# Side-chain swaps in a nanobody directed at a PadR regulator

The target was a PadR family transcriptional regulator from Alphaproteobacteria.

Target sequence: MARRSNISRQTRTALAALCERPRDWHYGYDLMERTGIASGTLYPMLIRLCDQGNLEARWVPSPHEGRPPRHAYRLTASGLALARDNAPGDAPTPQHSKGFAV

Starting nanobody, numbered sequentially along its chain: QVQLVESGGGLVQPGGSLRLSCAASGFSFLFSMDNWVRQPPGKGLEWVSGIIPIVSITTYADSVEGRFTIIRDNDKKMVYLQMTSLKTEDTAVYYCARYDFLFPDSDDKHEGQGTQVTVSS

This is the structural model for those sequences.
């Protein structure tokens, strides 16, 4: 099937995790725990998805005084469509290289 | 070893401007977040502003948004806080602090000795 985009397996896993609760805001730590994706891979991926308009981010105040706010993420309408078109459970994406896929 | 050294504090009149500097050296994590945190006299720590250098995302506490600007110079390994329209409420010791962006609530942090800013007539 020629219509499938060349999205990495890890990107598809992250999109699926976000799509499980599409109206909720997800913290990066929670996404790492749910997906098993290491932070060095996950956070550049989340930022690329934001740059593409597939993910939105907001700052949530820390409950601890003096600590920086937390960055939370949610799929946009286009991100939700992308997640549904690329649901995981497939064989690994054969051509994806780390860190450059969007 | 991470070392953070703040400078540029001083006495300034209300409505004035001041630029704080933070020299950062040592190991830097991929997702470190460089921050300014302040402690007003007799009060607890208050987060002021942060920048995530790898993606140049900035964020500000509501009390300073529109008046303060955080700037990262990657070549000089410097972080600045440009403060304008200063108020007496901005009087505090200002610390440059580095937190893990991934786990900002963790106990792992690095901070300097601070620089005093006094806004008074």
């Amino acid at each position: 099937m020629a219509r499938r985009s060349n999205i990495s397996r890890q990107t598809r896993t992250a999109l699926a995790a976000l799509c499980e609760r599409p109206r909720d805001w997800h913290y990066g730590y929670d996404l790492m725990e749910r997906t098993g994706i290491a932070s060095g891979t996950l956070y550049p991926m989340l930022i690329r998805l934001c740059d593409q308009g597939n993910l939105e981010a907001r700052w949530v105040p820390s409950p601890h005084e003096g600590r920086p706010p937390r960055h939370a993420y949610r799929l946009t309408a286009s991100g939700l469509a992308l997640a549904r078109d690329n649901a995981p459970g497939d064989a690994p994406t054969p051509q994806h290289s780390k860190g450059f896929a969007v | 070893q991470v070392q953070l050294v703040e400078s540029g504090g001083g006495l300034v009149q209300p409505g004035g401007s001041l630029r704080l500097s933070c020299a950062a050296s040592g190991f830097s994590f991929l997702f470190s977040m460089d921050n300014w945190v302040r402690q007003p006299p007799g009060k607890g720590l208050e987060w002021v502003s942060g920048i995530i250098p790898i993606v140049s995302i900035t964020t500000y506490a509501d009390s300073v948004e529109g008046r303060f600007t955080i700037i990262r110079d990657n070549d000089k390994k410097m972080v600045y806080l440009q403060m304008t329209s200063l108020k007496t409420e901005d009087t505090a010791v200002y610390y440059c602090a580095r937190y893990d962006f991934l786990f900002p609530d963790s106990d792992d942090k690095h901070e300097g000795q601070g620089t005093q800013v006094t806004v008074s007539s």

All structures and binding outcomes described here were computed rather than measured.

## CDR3 and the neighbouring binding surface

The N35D/K109P variant was predicted to engage the target less strongly than the starting sequence did. Binder N35, at the end of CDR1, had rested on target P68, while K109 in CDR3 lay near the similarly charged target R67. The variant could not be placed reliably, so neither swap could be singled out, and both were discarded.

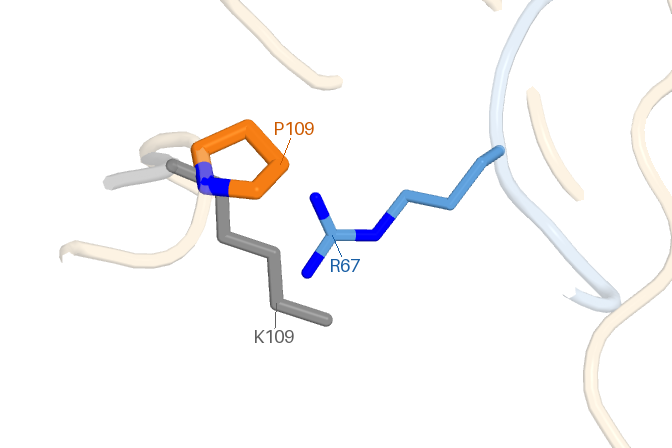
K109P near target R67, with the variant overlaid on the earlier pose (old side chain gray, new side chain orange, target residues blue). In every panel, a dashed line is a polar contact in that particular model; the text counts only contacts that most of the models share.

The L102M variant, altered in CDR3, bound the target better in the prediction. Leucine had contacted target S39 and Y43, whereas methionine kept Y43 and reached G28. Its longer, unbranched side chain probably fitted more easily among these helical residues. This variant became the parent sequence, the base for further swaps.

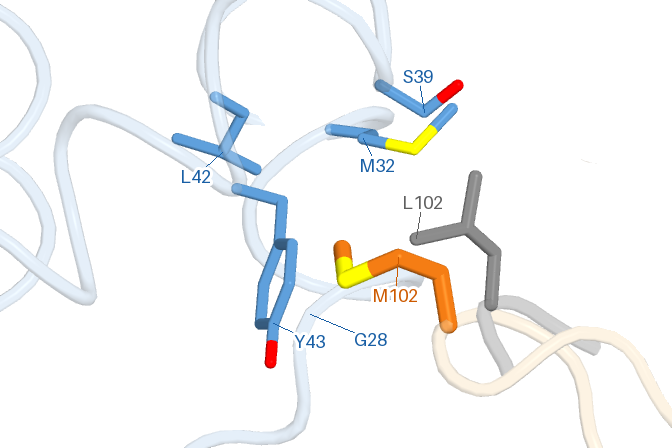
L102M among target G28, M32, S39, L42 and Y43.

Introducing F101Q into CDR3 gave looser predicted binding. The phenylalanine had lain against target Y43, W59 and H71, and with glutamine no dependable pose emerged. A polar amide may have been poorly suited to this largely aromatic patch, and the swap was dropped.

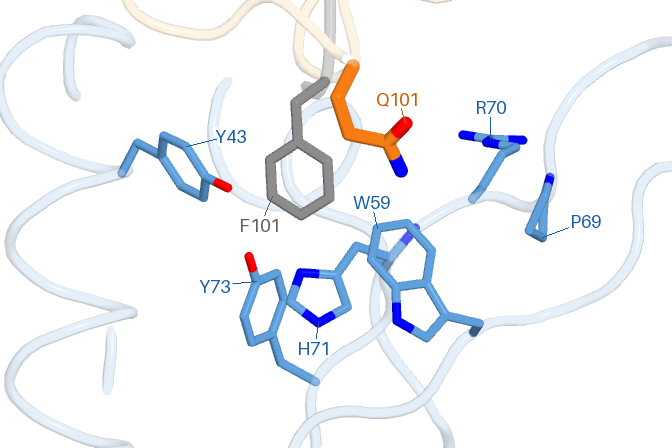
F101Q beside target Y43, W59, H71 and their neighbours.

The computed verdict on F101P was reduced binding. Proline retained the contact with target Y43 but reached neither W59 nor H71. Because proline also restricts the backbone and lacks an amide hydrogen, the cost may have come from loop geometry rather than from the smaller contact surface. The parent sequence was retained.

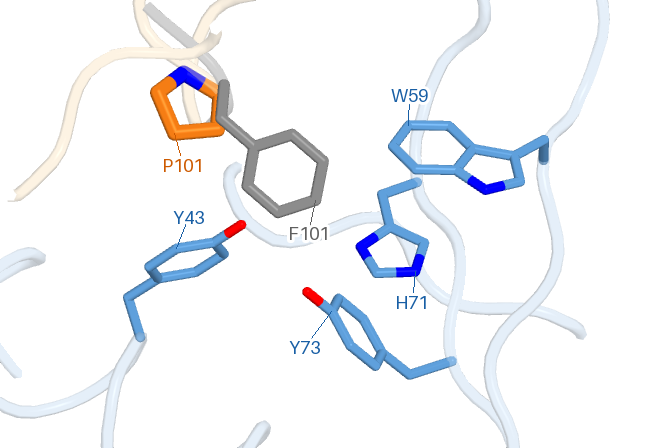
F101P with target Y43, W59, H71 and Y73.

The F103V variant was modelled as engaging the target less strongly than the parent sequence did. The CDR3 phenylalanine had covered Y29 and M32 on a target helix, but the variant had no trustworthy placement and was set aside. Valine branches close to the backbone, which possibly suited this part of the loop poorly.

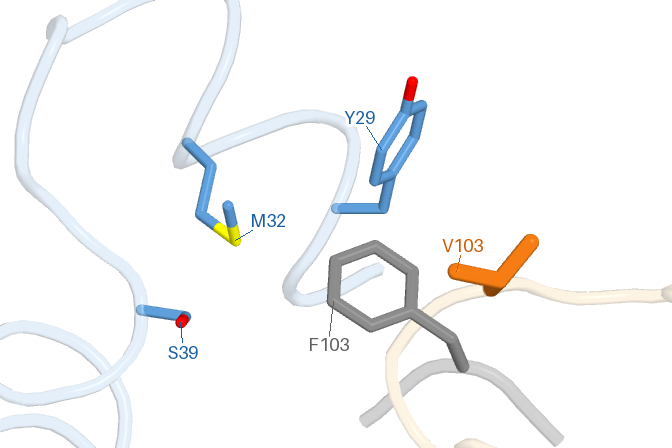
F103V near target Y29, M32 and S39.

The N35I/I52A variant was predicted to bind far worse and was not kept. In the parent sequence, N35 met target P68, and I52 in CDR2 met target W59. One swap removed a polar group and the other trimmed a hydrophobic side chain, but without a credible model of the complex their effects could not be separated.

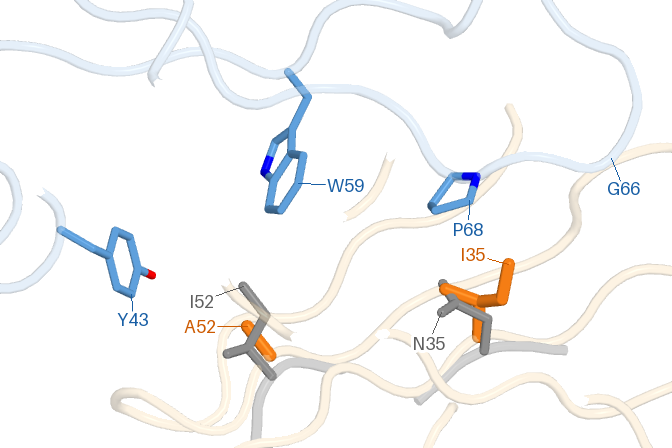
I52A and N35I overlaid on the earlier pose, with target Y43, W59, G66 and P68.

When F101N was introduced, the prediction showed much looser binding. Asparagine replaced the ring that had contacted target Y43, W59 and H71, and no reliable pose was found. As with glutamine, the likely difficulty was that an amide gives up favourable hydration on entering an aromatic patch. The parent sequence stood.

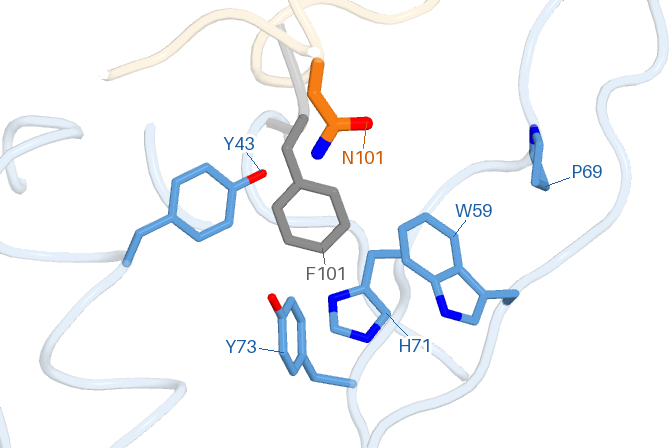
F101N beside target Y43, W59, P69, H71 and Y73.

For F101P with K109Y, the verdict was sharply reduced predicted binding. Binder F101 had occupied the aromatic patch and K109 had sat near target R67, but the position of the variant was uncertain. Since F101P alone had cost less in the same parent sequence, the tyrosine appeared to add a penalty despite removing a like-charge pairing. Neither swap was retained.

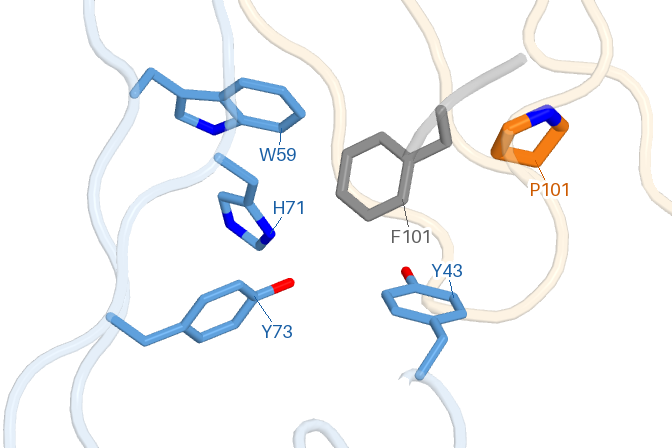
F101P overlaid on the earlier pose, with target Y43, W59, H71 and Y73.

## The target helices and the W59 strand

The F31D/F101A variant was predicted to engage the target more strongly than the parent sequence did. In CDR1, F31 had leaned on target Y43 and P44, whereas aspartate formed a hydrogen bond with target S39. Alanine at binder position 101 kept only target Y43. Elsewhere, binder I52 gained target Y43 and binder I54 gained target G40 and P44, while binder F103 lost target M32.

Removing two bulky rings may have allowed CDR2 to settle against the helix, although neither swap could be credited alone. An aromatic residue at binder position 101 was evidently dispensable in this setting. Both swaps entered the parent sequence.

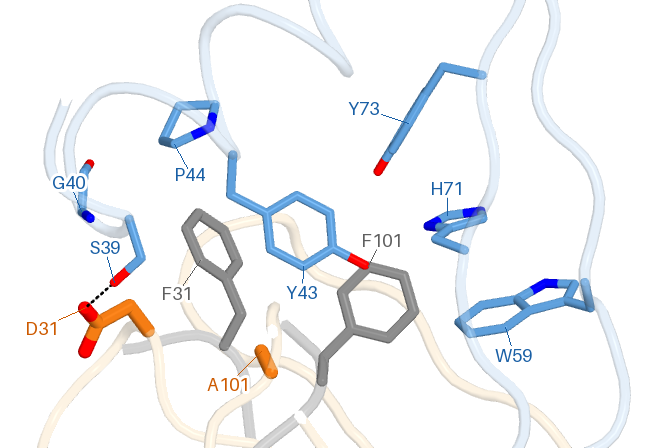
F101A and F31D with target residues including S39, Y43, P44 and W59.

The T59M/F103D variant bound better in the model and became the parent sequence. At the end of CDR2, methionine contacted target W59 as threonine had, and in CDR3 aspartate lay against target Y29 as phenylalanine had. Binder N35 lost target P68, and binder I57 lost target W59. These contacts did not explain the gain, though they showed that target Y29 could be reached without a ring.

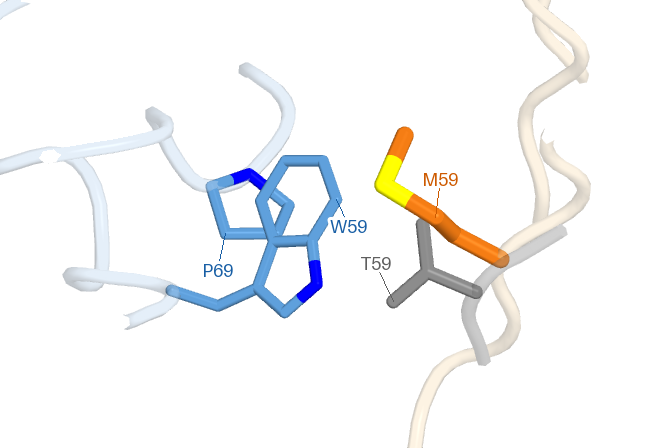
T59M beside target W59 and P69.

Introducing M33Y in CDR1 and I57L in CDR2 led to looser computed binding. Tyrosine kept the methionine's contact with target P68, added W59 and hydrogen-bonded to the backbone of P69. Binder residue 57 moved from target I47 to W59, and binder N35 regained target P68. The loss of target I47, or crowding around W59, may have outweighed the additions, and the pair was discarded.

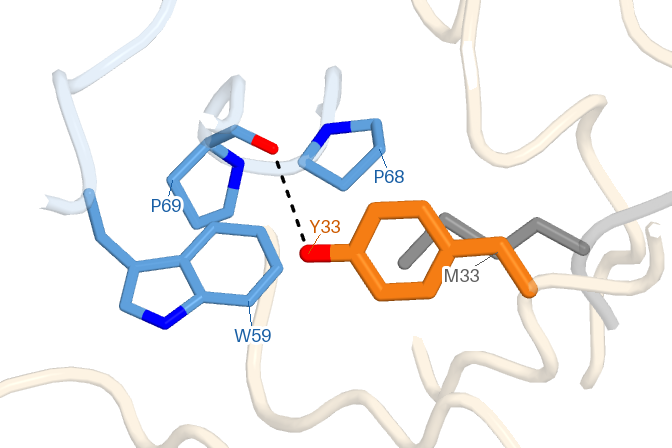
M33Y with target W59, P68 and P69.

## The target loop and the adjoining strands

The predicted verdict on M59K with D105F was greatly reduced binding. In CDR3, D105 had formed a hydrogen bond with target S62, a backbone hydrogen bond with R67 and a salt bridge with R70, while also lying against H64 and R70. Phenylalanine made no lasting contact. Lysine still met target W59, which binder I57 now touched as well, and binder V37 lost target G66.

Loss of the aspartate's polar network was the most plausible cause, although the new positive charge at binder position 59 could have contributed. The parent sequence was unchanged.

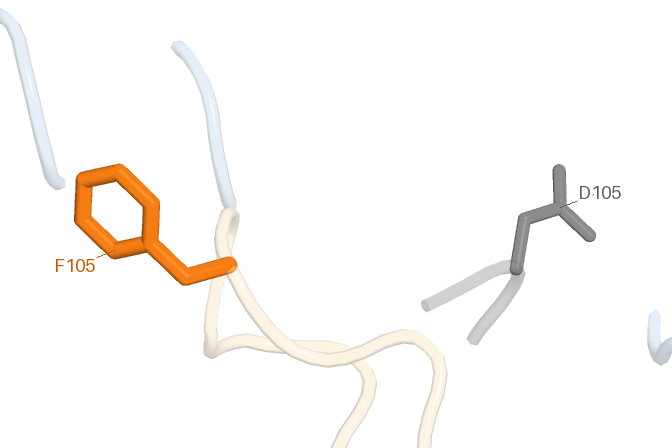
D105F, with the old binder overlaid on the new pose and no target residue near enough to be drawn.

The M59T/D100P variant engaged the target more strongly in the prediction than the parent sequence did, and replaced it. The restored threonine stayed on target W59, and binder I57 regained contact with that residue. Neither aspartate nor proline at CDR3 position 100 touched the target consistently. Proline may have stiffened the loop favourably or removed an unhelpful charge, but its effect was not separated from that of the reversion.

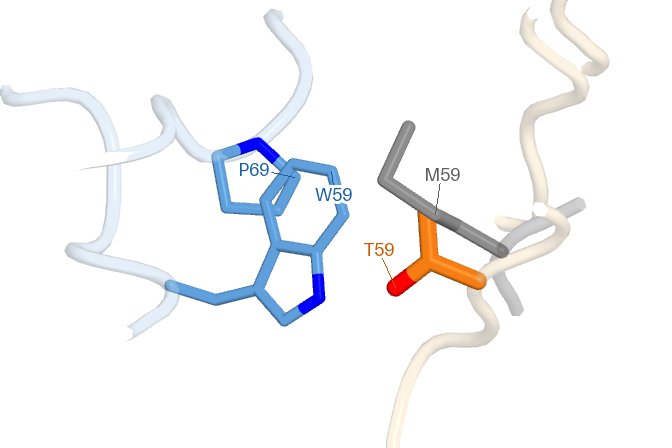
M59T next to target W59 and P69.

The M33Y variant was expected to bind about as well as the parent sequence. Tyrosine preserved the contact with target P68 and added a hydrogen bond to the backbone of P69, but the backbone hydrogen bond between binder L45 and target G66 disappeared. The two changes may have cancelled, and methionine was retained. This result pointed towards I57L as the liability in the earlier pair, though the parent sequence had since changed.

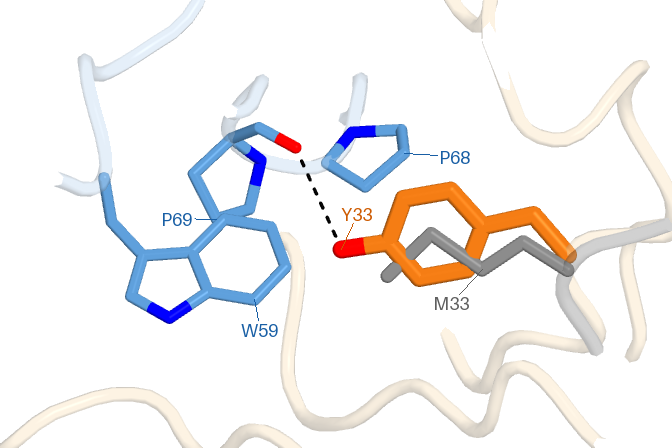
M33Y alongside target W59, P68 and P69.

## The binder loops around the target's S39–I47 helix

With I52V and A101M introduced together, modelled binding was looser. Methionine reached target Y43, W59 and H71, where alanine had met only Y43, and binder residue 52 shifted from target Y43 to W59. Binder D31 gained a hydrogen bond to the backbone of target G40, binder P53 a backbone hydrogen bond to target Y43, and binder M33 a contact with target W59.

Against these gains, binder V37 and L45 both lost target G66, and binder I54 lost target G40. Refilling the aromatic patch may have tilted the framework away from the target loop, but the valine could also have been responsible. Neither swap was kept.

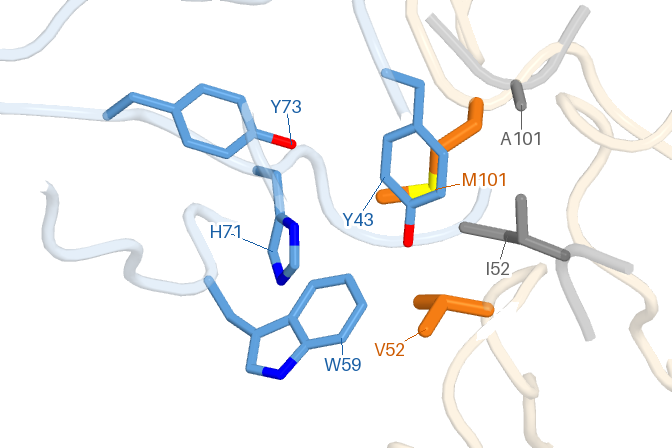
A101M and I52V with target Y43, W59, H71 and Y73.

The verdict on S56N was essentially unchanged predicted binding. Neither serine nor asparagine at this CDR2 position made a persistent contact, so exchanging one small polar residue for another presumably left the interface undisturbed. Serine remained in the parent sequence.

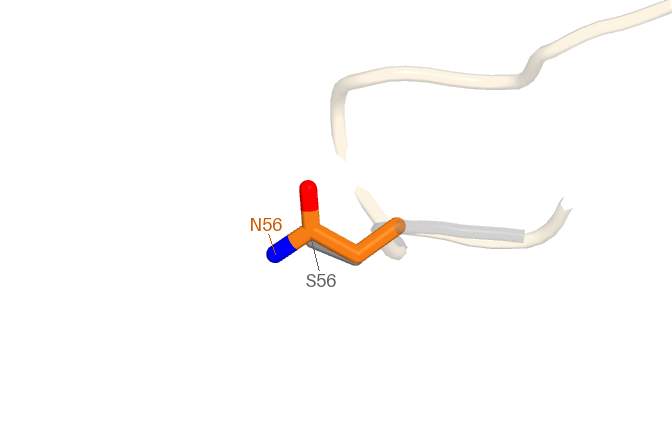
S56N, with no target residue close enough to be shown.

The D31Q variant was computed to engage the target less strongly than the parent sequence did. The CDR1 aspartate had hydrogen-bonded to target S39, whereas glutamine only grazed S39 and G40. A short carboxylate probably met the serine better than a longer, neutral amide could, and aspartate was kept.

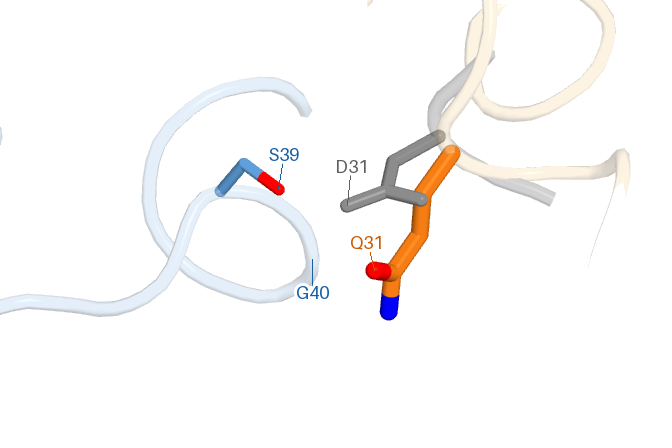
D31Q near target S39 and G40.

The F29L variant bound about as well as the parent sequence in the model. This CDR1 position had no stable contact with the target before or after the swap, and leucine may have served any local hydrophobic role adequately. The swap was not carried forward.

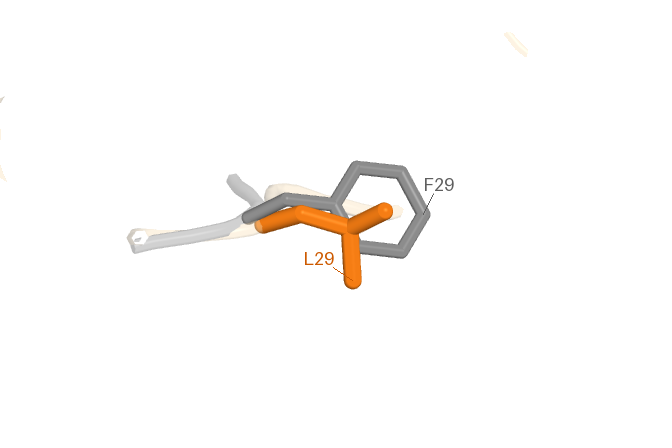
F29L, with no target residue within drawing distance.

Introducing I54V into CDR2 produced looser predicted binding. Isoleucine had fitted against target G40 and P44, but valine merely brushed P44, and the neighbouring binder V55 lost its own contact with that proline. Glycine leaves a shallow hollow on a helix, and valine, one carbon smaller than isoleucine, was probably too short to fill it. Isoleucine was retained.

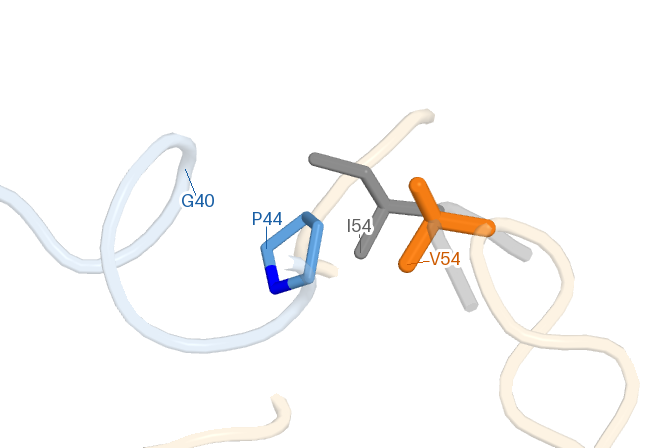
I54V beside target G40 and P44.

## The interface as a whole

The best design carried F31D, D100P, F101A, L102M and F103D. It was predicted to bind far better than the starting nanobody, with moderate confidence in the modelled interface.

Final sequence: QVQLVESGGGLVQPGGSLRLSCAASGFSFLDSMDNWVRQPPGKGLEWVSGIIPIVSITTYADSVEGRFTIIRDNDKKMVYLQMTSLKTEDTAVYYCARYPAMDPDSDDKHEGQGTQVTVSS

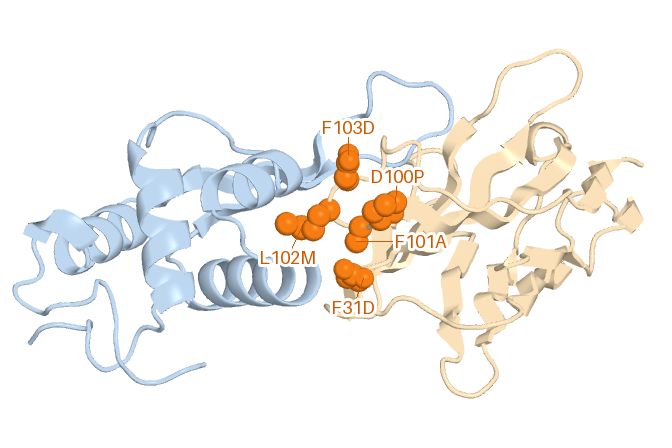
The final complex, with the target in pale blue, the binder in pale orange and the side chains that differ from the start as orange spheres.

On the target's helices, the predictions favoured mainly aliphatic packing. Binder M102, the only swap shown to help on its own, contacted target G28, M32, S39, L42 and Y43 and shared a backbone hydrogen bond with Y29. Binder I52, I54, V55 and I57 together covered target G40, Y43, P44 and I47, while binder I57 and T59 met W59 on the target's strand. Aspartate was preferred to glutamine at binder position 31, opposite target S39. A small A101 and an acidic D103 also suited the binder, although each arrived with a second swap.

Along the target's loop, the favoured design combined packing with polar bonds. Binder M33, N35, V37, W47 and Y99 lay against the target stretch from G66 to P69, and binder L45, P104 and S106 secured it through backbone hydrogen bonds. Binder D105 supplied an acidic partner for target S62 and R70.

The predictions argued against an amide or proline at binder position 101, against valine at 103 or 54, and, less directly, against leucine at 57 or a hydrophobic ring at 105. Neither variant that removed the charge of binder K109 improved predicted binding, though both contained another swap. Added contacts were not sufficient in themselves: the models appeared to favour side chains that let the binder reach the helices while keeping its hold on the loop.